# A minibinder against an actinomycete dienelactone hydrolase

Target sequence: MSEEGGASAFKDPAEATGTLGRIAPERFIADLKSGVDEILRRVPGKPAGAVGFCFGGGLVWQLLAAGEPRLAAAAPFYGPLPDNPDFSRSKAAVLAFYGELDERVTASKDQAADALRRGGLLHEIAVEPGADHAFFNDSGPRYNAAAAVDAWQRLLGWLGQHIG

Starting binder, 63 residues: MKLRIIQYVFDENGNVVDKIEREIDIDLDDYEDFEEQLEILAAEAKDRHSGLKAFPPALITAQ

Predicted structure:
């Protein structure tokens, strides 16, 4: 493991949020849809899932906003929410994870839930007690083992239910 | 379960300088293998781009 490992090998949450705000999402959405194309060549006729962490969690939100009919499950982990979120073009079941102590990203959880409800998407918001941003990264300084294990178990259940 | 992992590297000005992709099969019970694969991808990004860091990834999955 590198000393910077998972979340510590990535830019901090404020910088990730600023980057998403400066870059038009079309490139990232196209790349994720291409990823759906590629994975479904391997498993034709099956529904796809999307999972992402921090910046990657923000990309999952962007994909949901763009709409991807083949996406049946999504799980953003502490992902920055797009401005004026509208998920009505997607039908995925969304399990969104947040750290209780993550002041910036977790402040958006109610807005995320509201947008999911307005869009008619099945969803669950999971706030991990005592966890901060990047709690899932077992090489980072904010790793939280209890939260990571809980999130992993819930993620596996969610994927099994909605793309299994 | 099949995973397609996508990780971007940005320069200090916010431009995408690389997109690193990996497709793997994992056993859903193997949390440690999943974390190890993410670490390998981050290490690859660091090796390709001295002084830059990869942003946390997004994944597409199906089974």
């Amino acid at each position: 493991m590198s000393e910077e490992g998972g979340a510590s090998a990535f830019k901090d949450p404020a910088e990730a949020t600023g980057t998403l705000g400066r870059i038009a999402p079309e490139r990232f959405i196209a790349d994720l849809k291409s990823g759906v194309d590629e994975i479904l060549r391997r498993v034709p006729g099956k529904p796809a899932g999307a999972v992402g962490f921090c910046f990657g969690g923000g990309l999952v939100w962007q994909l949901l906003a763009a709409g991807e009919p083949r996406l049946a499950a999504a799980a953003p982990f502490y992902g920055p929410l797009p401005d004026n979120p509208d998920f009505s073009r997607s039908k995925a079941a969304v399990l969104a994870f947040y750290g209780e102590l993550d002041e910036r990203v977790t402040a958006s959880k109610d807005q995320a839930a509201d947008a999911l409800r307005r869009g008619g998407l099945l969803h669950e918001i999971a706030v991990e007690p005592g966890a901060d941003h990047a709690f899932f990264n077992d090489s980072g300084p904010r790793y939280n083992a209890a939260a990571a294990v809980d999130a992993w178990q819930r993620l596996l259940g969610w994927l099994g239910q909605h793309i299994g | 379960m099949k995973l397609r992992i996508i990780q971007y590297v940005f320069d200090e000005n916010g431009n995408v300088v690389d997109k690193i992709e990996r497709e793997i099969d994992i056993d859903l019970d193997d949390y440690e293998d999943f974390e190890e694969q993410l670490e390998i991808l981050a290490a690859e990004a660091k090796d390709r781009h001295s002084g830059l860091k990869a942003f946390p990834p997004a994944l597409i999955t199906a089974q």

The site on this Actinomycetes dienelactone hydrolase centers on an extended segment, Gly49 to Phe53. On one side lie the target's Phe28, Asp31, Gly35 and Ile39, and on the other its Phe136, Trp152 and Leu156. The binder pairs its third strand with the central segment, covers the first flank with its other strands and reaches the second with a loop and a helix.

All structures and binding effects described here are computed, and none has been tested experimentally. Each trial makes replacements in the reference, the best design so far, which at first is the starting binder. Replaced residues belong to the binder, and the residues they contact belong to the target.

## Trial 1. Glu39→Ile and Pro56→Phe

Glu39, in the helix, grazes the target's Ser139. Pro56, in the loop before the third strand, rests on Phe10, Phe53 and Cys54 and hydrogen-bonds to Gly56, backbone to backbone. The variant is predicted to be a far worse binder than the reference.

Ile39 only brushes Asp138, and Phe56 keeps just the Cys54 contact. The backbone bonds from binder positions 56 and 57 both disappear, suggesting that proline's rigid ring helps shape this loop.

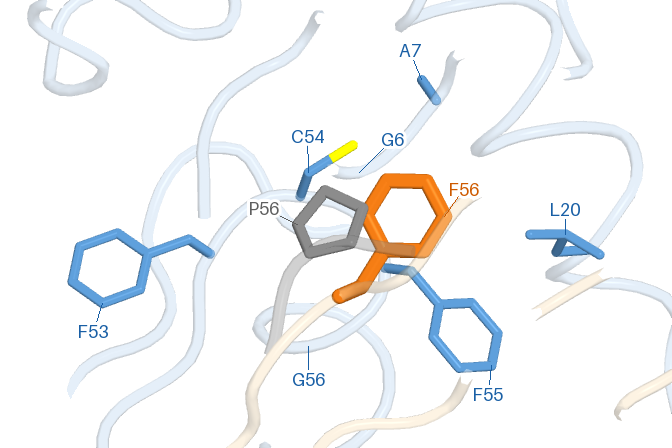
Pro56→Phe near target Phe53, Cys54 and Gly56, with the old side chain gray, the new one orange and target residues blue. These views use one predicted model apiece and draw its polar contacts as dashes; the text counts only contacts that most of the models share.

## Trial 2. Lys53→Phe and Pro56→Phe

Lys53, a loop residue, skims the target's Ser8, while Pro56 sits against Phe53 and bonds to Gly56. The variant shows greatly reduced predicted binding.

The binder shifts. Its new Phe53 finds no steady partner, and Phe56 meets the target's Leu20 and Phe55 without the backbone bond. Aromatic packing apparently does not substitute for the original loop geometry.

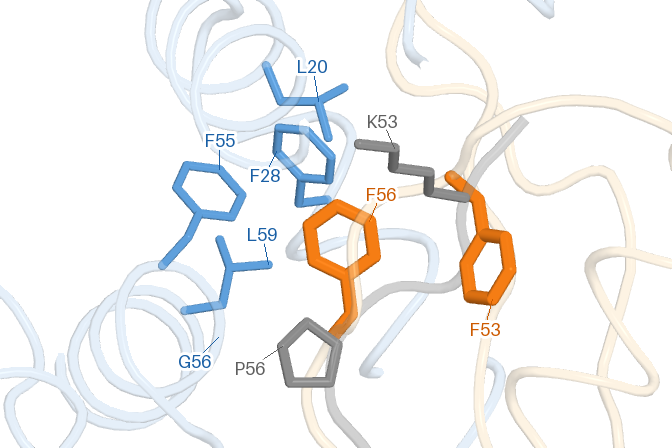
Pro56→Phe and Lys53→Phe with target Leu20, Phe55 and Gly56, the old binder laid onto the new pose.

## Trial 3. Pro57→Asp and Leu59→Arg

Pro57 and third-strand Leu59 form backbone hydrogen bonds with the target's Phe53 and Val51, respectively, and pack against them. With these replacements, modeled binding appears severely diminished.

No reliable bound arrangement emerges. The likely difficulty is that charged groups must give up water to occupy this nonpolar surface.

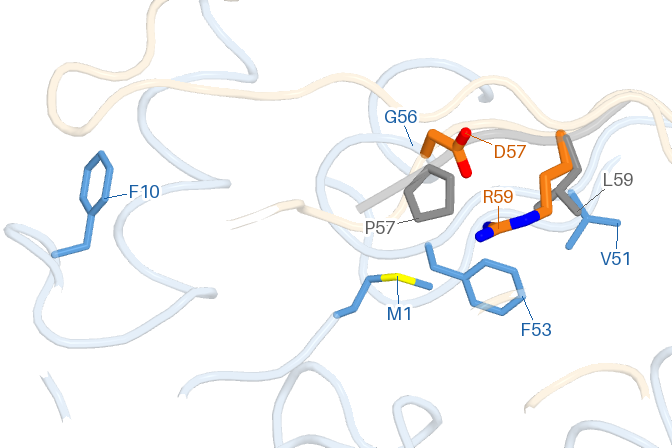
Leu59→Arg and Pro57→Asp beside target Val51 and Phe53.

## Trial 4. Tyr31→His and Phe55→Met

Consider Tyr31, which lies in the helix against the target's Phe136 and Trp152, and the binder's Phe55, a loop residue touching the target's Lys11, Thr19 and Phe55. Replacing both lowers predicted affinity sharply.

The binder adopts a different pose. His31 retains only Trp152, and Met55 exchanges the old packing for a backbone bond to Gly56. Either large aromatic ring may be needed to seat the binder.

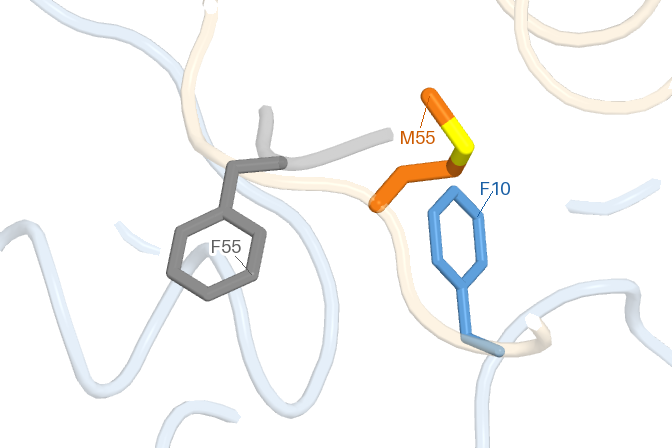
Phe55→Met near target Phe10, the old binder laid onto the new pose.

## Trial 5. Tyr8→Gly and Lys53→Met

Tyr8, on the first strand, contacts the target's Phe28 and Leu59 and hydrogen-bonds to Asp31. Lys53 lightly touches Ser8. This variant is expected to bind much less well than the reference.

Neither new residue holds a contact, and the first strand slides. Removing tyrosine is the more plausible cause, since glycine offers no side chain and also favors strands poorly.

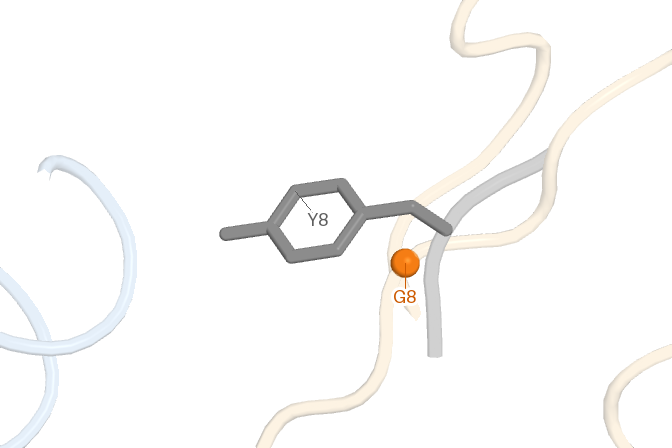
Tyr8→Gly, the old binder laid onto the new pose, with no target residue close enough to draw.

## Trial 6. Glu39→Phe and Pro56→Lys

Glu39 lies at the margin by the target's Ser139, and Pro56 covers Phe10, Phe53 and Cys54. The variant shows a large fall in computed binding.

The pose moves, Phe39 has no stable partner, and Lys56 makes only glancing contacts. A flexible, charged chain seems ill suited to the place of a compact ring.

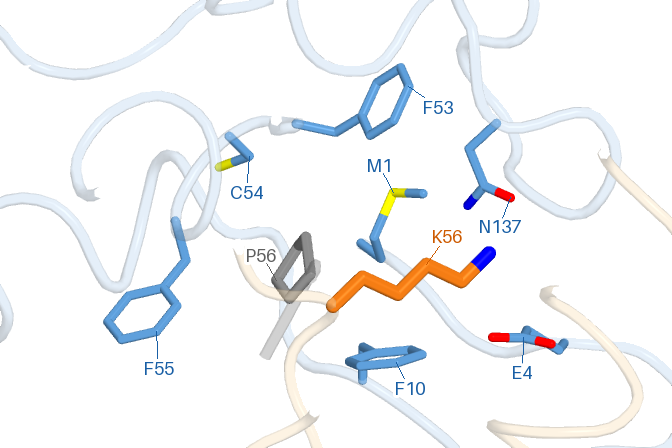
Pro56→Lys among target Phe10, Phe53 and Cys54.

## Trial 7. Leu28→Met and Phe34→Ile

Leu28, in the loop before the helix, touches the target's Leu156 and bonds through its backbone to Trp152. Phe34, in the helix, contacts Phe53, Phe136 and Trp152. In the presence of both replacements, predicted binding appears essentially unaffected, and the reference stays.

Met28 keeps Leu156 but loses the hydrogen bond, and Ile34 keeps only Trp152. This patch seems to tolerate some variety in nonpolar side chains.

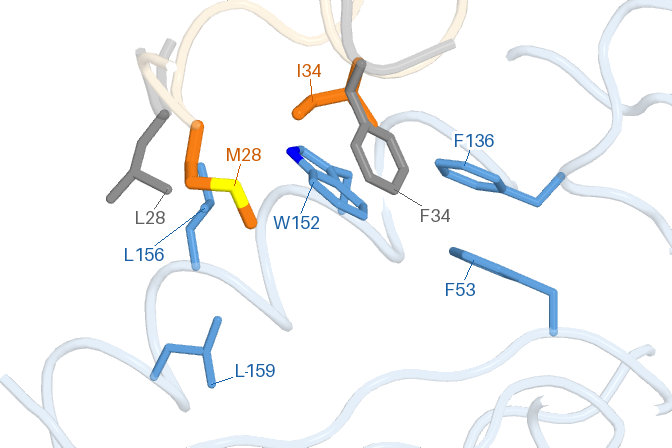
Phe34→Ile and Leu28→Met with target Phe136, Trp152 and Leu156.

## Trial 8. Arg4→Leu and Thr61→Val

Consider Arg4, which lies on the first strand against the target's Gly35 and Glu38, near the like charge of Arg42. Third-strand Thr61 touches Gly49 and pairs with its backbone. Replacing both raises predicted affinity, and the variant becomes the reference.

Leu4 still covers Gly35, without the charge repulsion. Val61 preserves the strand pairing and reaches Leu159, probably because a methyl group suits this nonpolar spot better than threonine's hydroxyl. Either replacement could account for the gain.

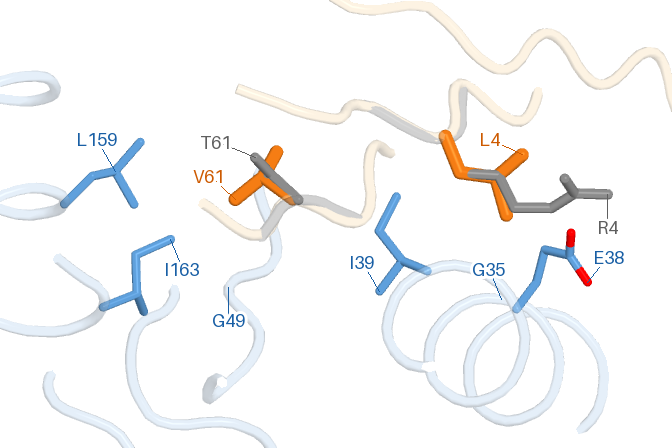
Thr61→Val and Arg4→Leu with target Gly35, Gly49 and Leu159.

## Trial 9. Tyr8→Met and Glu35→Tyr

Tyr8 bridges the target's Phe28, Asp31 and Leu59. Glu35, in the helix, touches Phe136 and the similarly charged Asp138. The variant is modeled as a far poorer binder than the reference.

Tyr35 removes the repulsion and adds Asn137, but the pose shifts and Met8 loses Phe28, Leu59 and the Asp31 hydrogen bond. As in trial 5, tyrosine's combination of ring and hydroxyl at position 8 looks hard to replace.

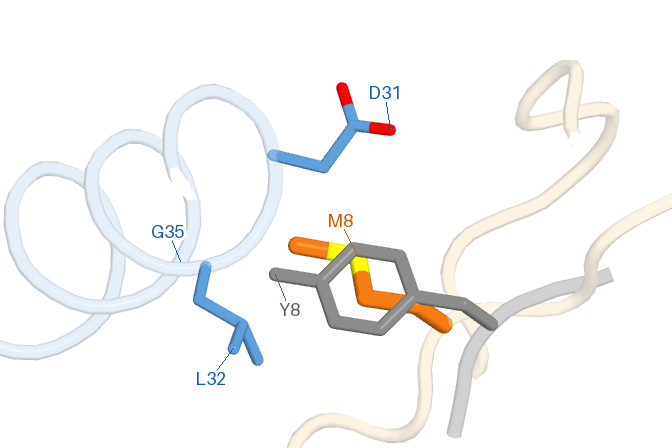
Tyr8→Met with target Asp31, Leu32 and Gly35, the old binder laid onto the new pose.

## Trial 10. Val16→Gln and Pro56→Val

Val16, in a loop, rests on the target's Arg27 and Phe28. Pro56 touches Phe53 and Cys54 and bonds to Gly56. The variant shows much weaker predicted binding.

In a displaced pose, Gln16 hydrogen-bonds to Arg27, while Val56 touches only the target's Phe10. Even a small nonpolar residue does not reproduce proline's contacts, which points to backbone shape as the requirement.

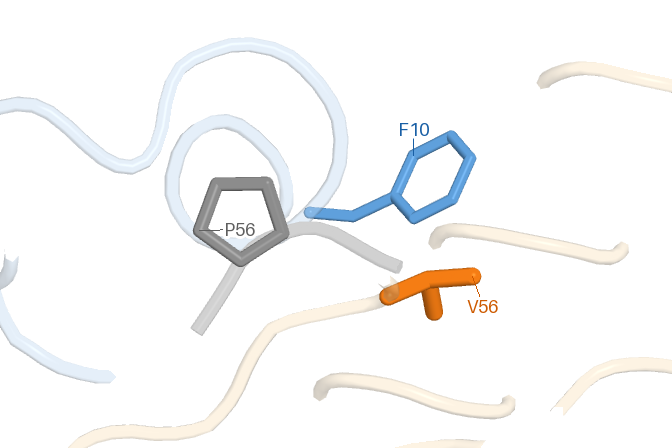
Pro56→Val near target Phe10, the old binder laid onto the new pose.

## Trial 11. Val16→Ile and Leu38→Ile

Val16 contacts the target's Arg27 and Phe28, and Leu38, in the helix, grazes Phe53. With isoleucine at both positions, computed binding appears diminished.

Ile16 keeps the same partners and Ile38 loses its faint contact, which hardly explains the decline. Isoleucine's branching next to the backbone may suit the helix less well.

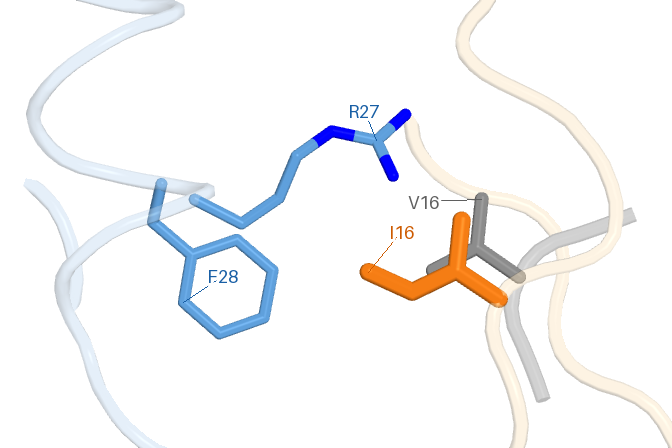
Val16→Ile against target Arg27 and Phe28.

## Trial 12. Ile60→Glu and Ala62→Leu

Consider two third-strand residues: Ile60, against the target's Gly35, Val36 and Ile39, and Ala62, against Ile39 and Val43. Their replacement greatly lowers expected affinity.

The model finds no dependable pose. Glutamate would bury a charge against a nonpolar helix face, and leucine may crowd the space that alanine occupies.

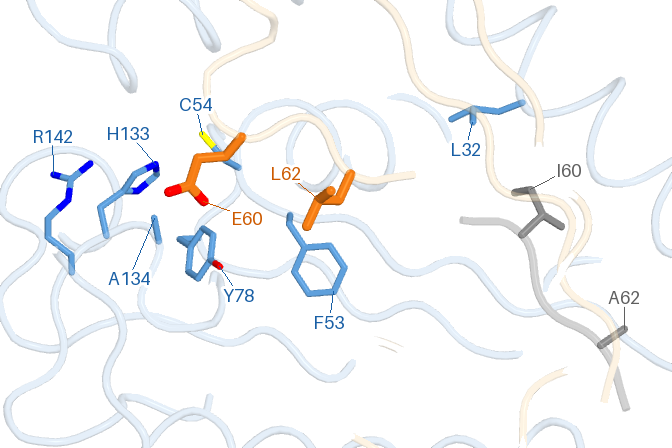
Ile60→Glu and Ala62→Leu with target Leu32, Phe53 and Cys54, the variant laid onto the earlier design's pose.

## Trial 13. Lys2→Arg and Leu28→Pro

Lys2, on the first strand, touches the target's Ile39 and Val43. Leu28 contacts Trp152 and Leu156, with a backbone bond to the former. The variant is predicted to be a better binder than the reference and takes its place.

Arg2 adds packing on Arg42 despite their like charges. Pro28 keeps the hydrogen bond and the Leu156 contact, and the binder's Ile26 now reaches Trp152. Broader packing or a stiffer loop may be responsible, but the two effects cannot be separated.

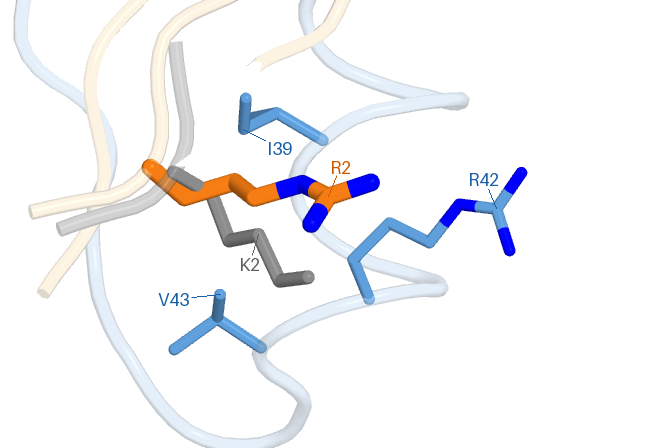
Lys2→Arg with target Ile39, Arg42 and Val43.

## Trial 14. Phe34→Arg and Pro56→Lys

Phe34 sits among the target's Phe53, Phe136 and Trp152, and Pro56 adjoins Phe53 and Cys54. The variant shows heavily reduced binding in the model.

As the binder shifts, Arg34 leaves the aromatic cluster for Leu156, and Lys56 scarcely reaches Phe53. Charge probably suits position 34 less than isoleucine does, although the loss of Pro56 could alone explain the result.

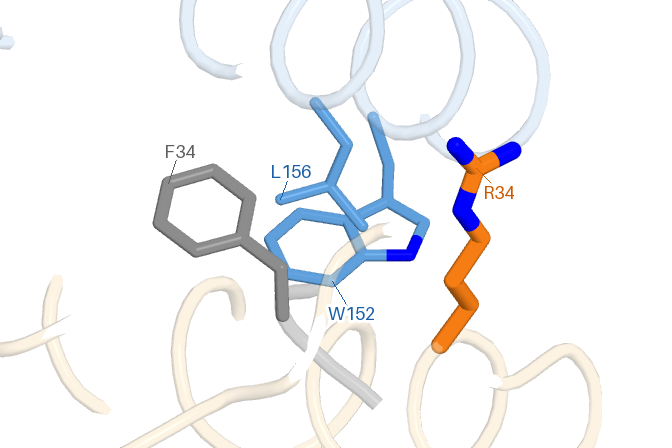
Phe34→Arg with target Trp152 and Leu156, the old binder laid onto the new pose.

## Trial 15. Pro28→Ile and Pro57→Phe

Pro28 bonds to the target's Trp152 and touches Leu156. Pro57 lies on Phe53 and pairs with its backbone. With these replacements, predicted binding appears strongly diminished.

Ile28 keeps only Leu156, as methionine did without penalty in trial 7. Suspicion therefore falls on Phe57, which sits loosely, while the backbone bonds from binder positions 56 and 57 are lost.

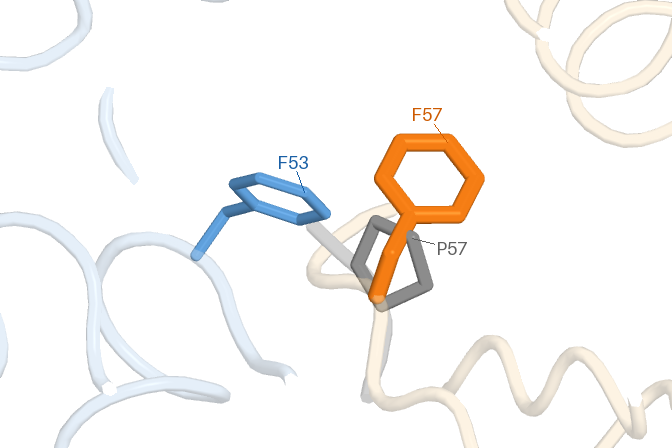
Pro57→Phe beside target Phe53.

## Trial 16. Lys19→Gln and Leu52→Trp

Consider second-strand Lys19, which forms a salt bridge with the target's Asp31, and Leu52, a loop residue with no steady target contact. Replacing the pair lowers predicted affinity.

Gln19 hydrogen-bonds to Arg27 instead, and Trp52 remains unengaged. A neutral hydrogen bond seems an incomplete substitute for the charge pair, though tryptophan could also act indirectly.

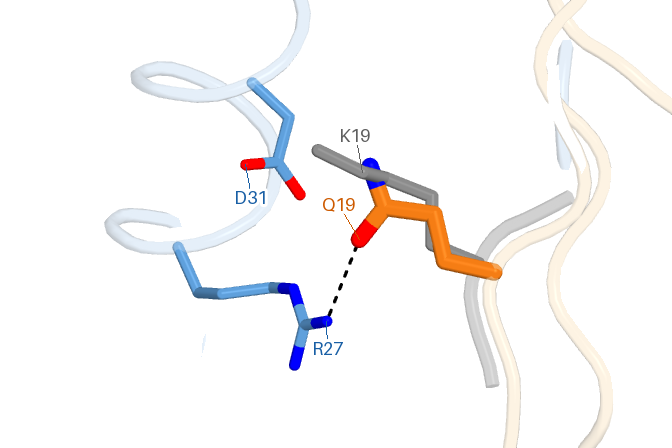
Lys19→Gln with target Arg27 and Asp31.

## Trial 17. Phe10→Tyr and Pro57→Ala

The binder's Phe10, on the first strand, rests on the target's Phe28 and Phe55. Pro57 bonds to Phe53. The variant is computed to be a much worse binder than the reference.

The pose shifts, and Tyr10 trades the target's Phe55 for a hydrogen bond to Asp31. Ala57 loses the backbone bond, so the difficulty at this position is probably more than bulk.

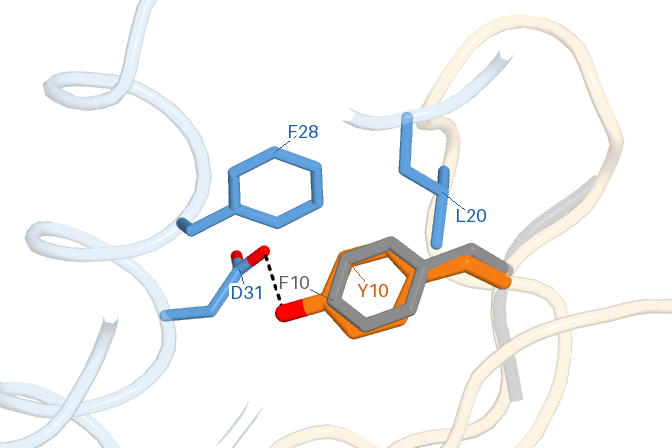
Phe10→Tyr with target Leu20, Phe28 and Asp31, the old binder laid onto the new pose.

## Trial 18. Pro57→Phe and Gln63→Met

Pro57 pairs with the target's Phe53. The terminal Gln63 touches Ile163 and hydrogen-bonds to Lys46 and Gly164. The variant shows a steep drop in predicted binding.

The binder moves, leaving Phe57 grazing Val51 and Gly56, and Met63 grazing Val43. Hydrogen bonds vanish at both ends of the third strand, which likely loosens it.

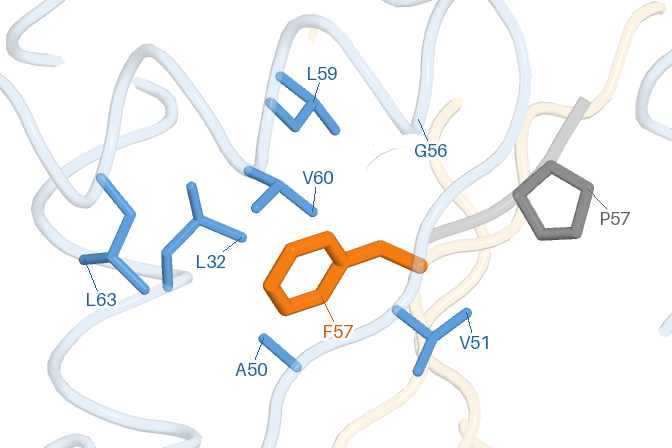
Pro57→Phe near target Val51, Gly56 and Leu59.

## Trial 19. Asp11→Leu and Pro57→Phe

Asp11, in a loop, has no lasting target contact, while Pro57 packs and bonds with the target's Phe53. In the presence of these replacements, modeled binding appears greatly diminished.

Leu11 just brushes the target's Phe10. Phe57 nestles among Leu32, Ala50, Leu59 and Val60, but in a shifted pose without the Phe53 bond. Extensive packing apparently cannot compensate for losing the original alignment.

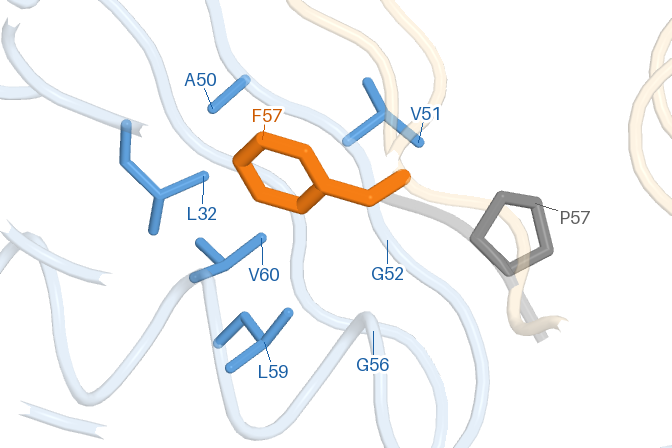
Pro57→Phe among target Leu32, Ala50, Leu59 and Val60.

## The resulting design

The best design is the trial 13 variant, carrying Lys2→Arg, Arg4→Leu, Leu28→Pro and Thr61→Val. Its interface is modeled with confidence, and it is predicted to bind far better than the starting binder.

Final sequence: MRLLIIQYVFDENGNVVDKIEREIDIDPDDYEDFEEQLEILAAEAKDRHSGLKAFPPALIVAQ

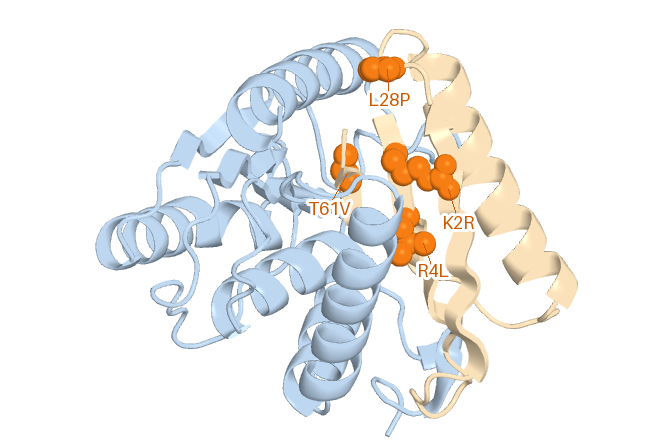
The final complex, with the target pale blue, the binder pale orange and side chains that differ from the start as orange spheres.

## What this target wants

The predictions favor a binder that pairs its backbone with the target's Gly49, Val51, Phe53 and Gly56. Binder Pro56 and Pro57 appear to set that alignment, as every variant lacking either fares far worse. The following strand is best kept nonpolar, with Leu59, Ile60, Val61 and a small Ala62.

On one flank, the models favor binder Tyr8 and Lys19 facing the target's Asp31, and aromatic rings at binder positions 10 and 55. On the other, they favor binder Tyr31 and a nonpolar residue at 34 against the target's Trp152. Arg2, Leu4 and Pro28 accompany predicted gains, though replacements made in pairs leave individual contributions uncertain.

The predictions disfavor charges on the nonpolar center, removal of the tyrosine at binder position 8, and new contacts obtained at the expense of the backbone pairing.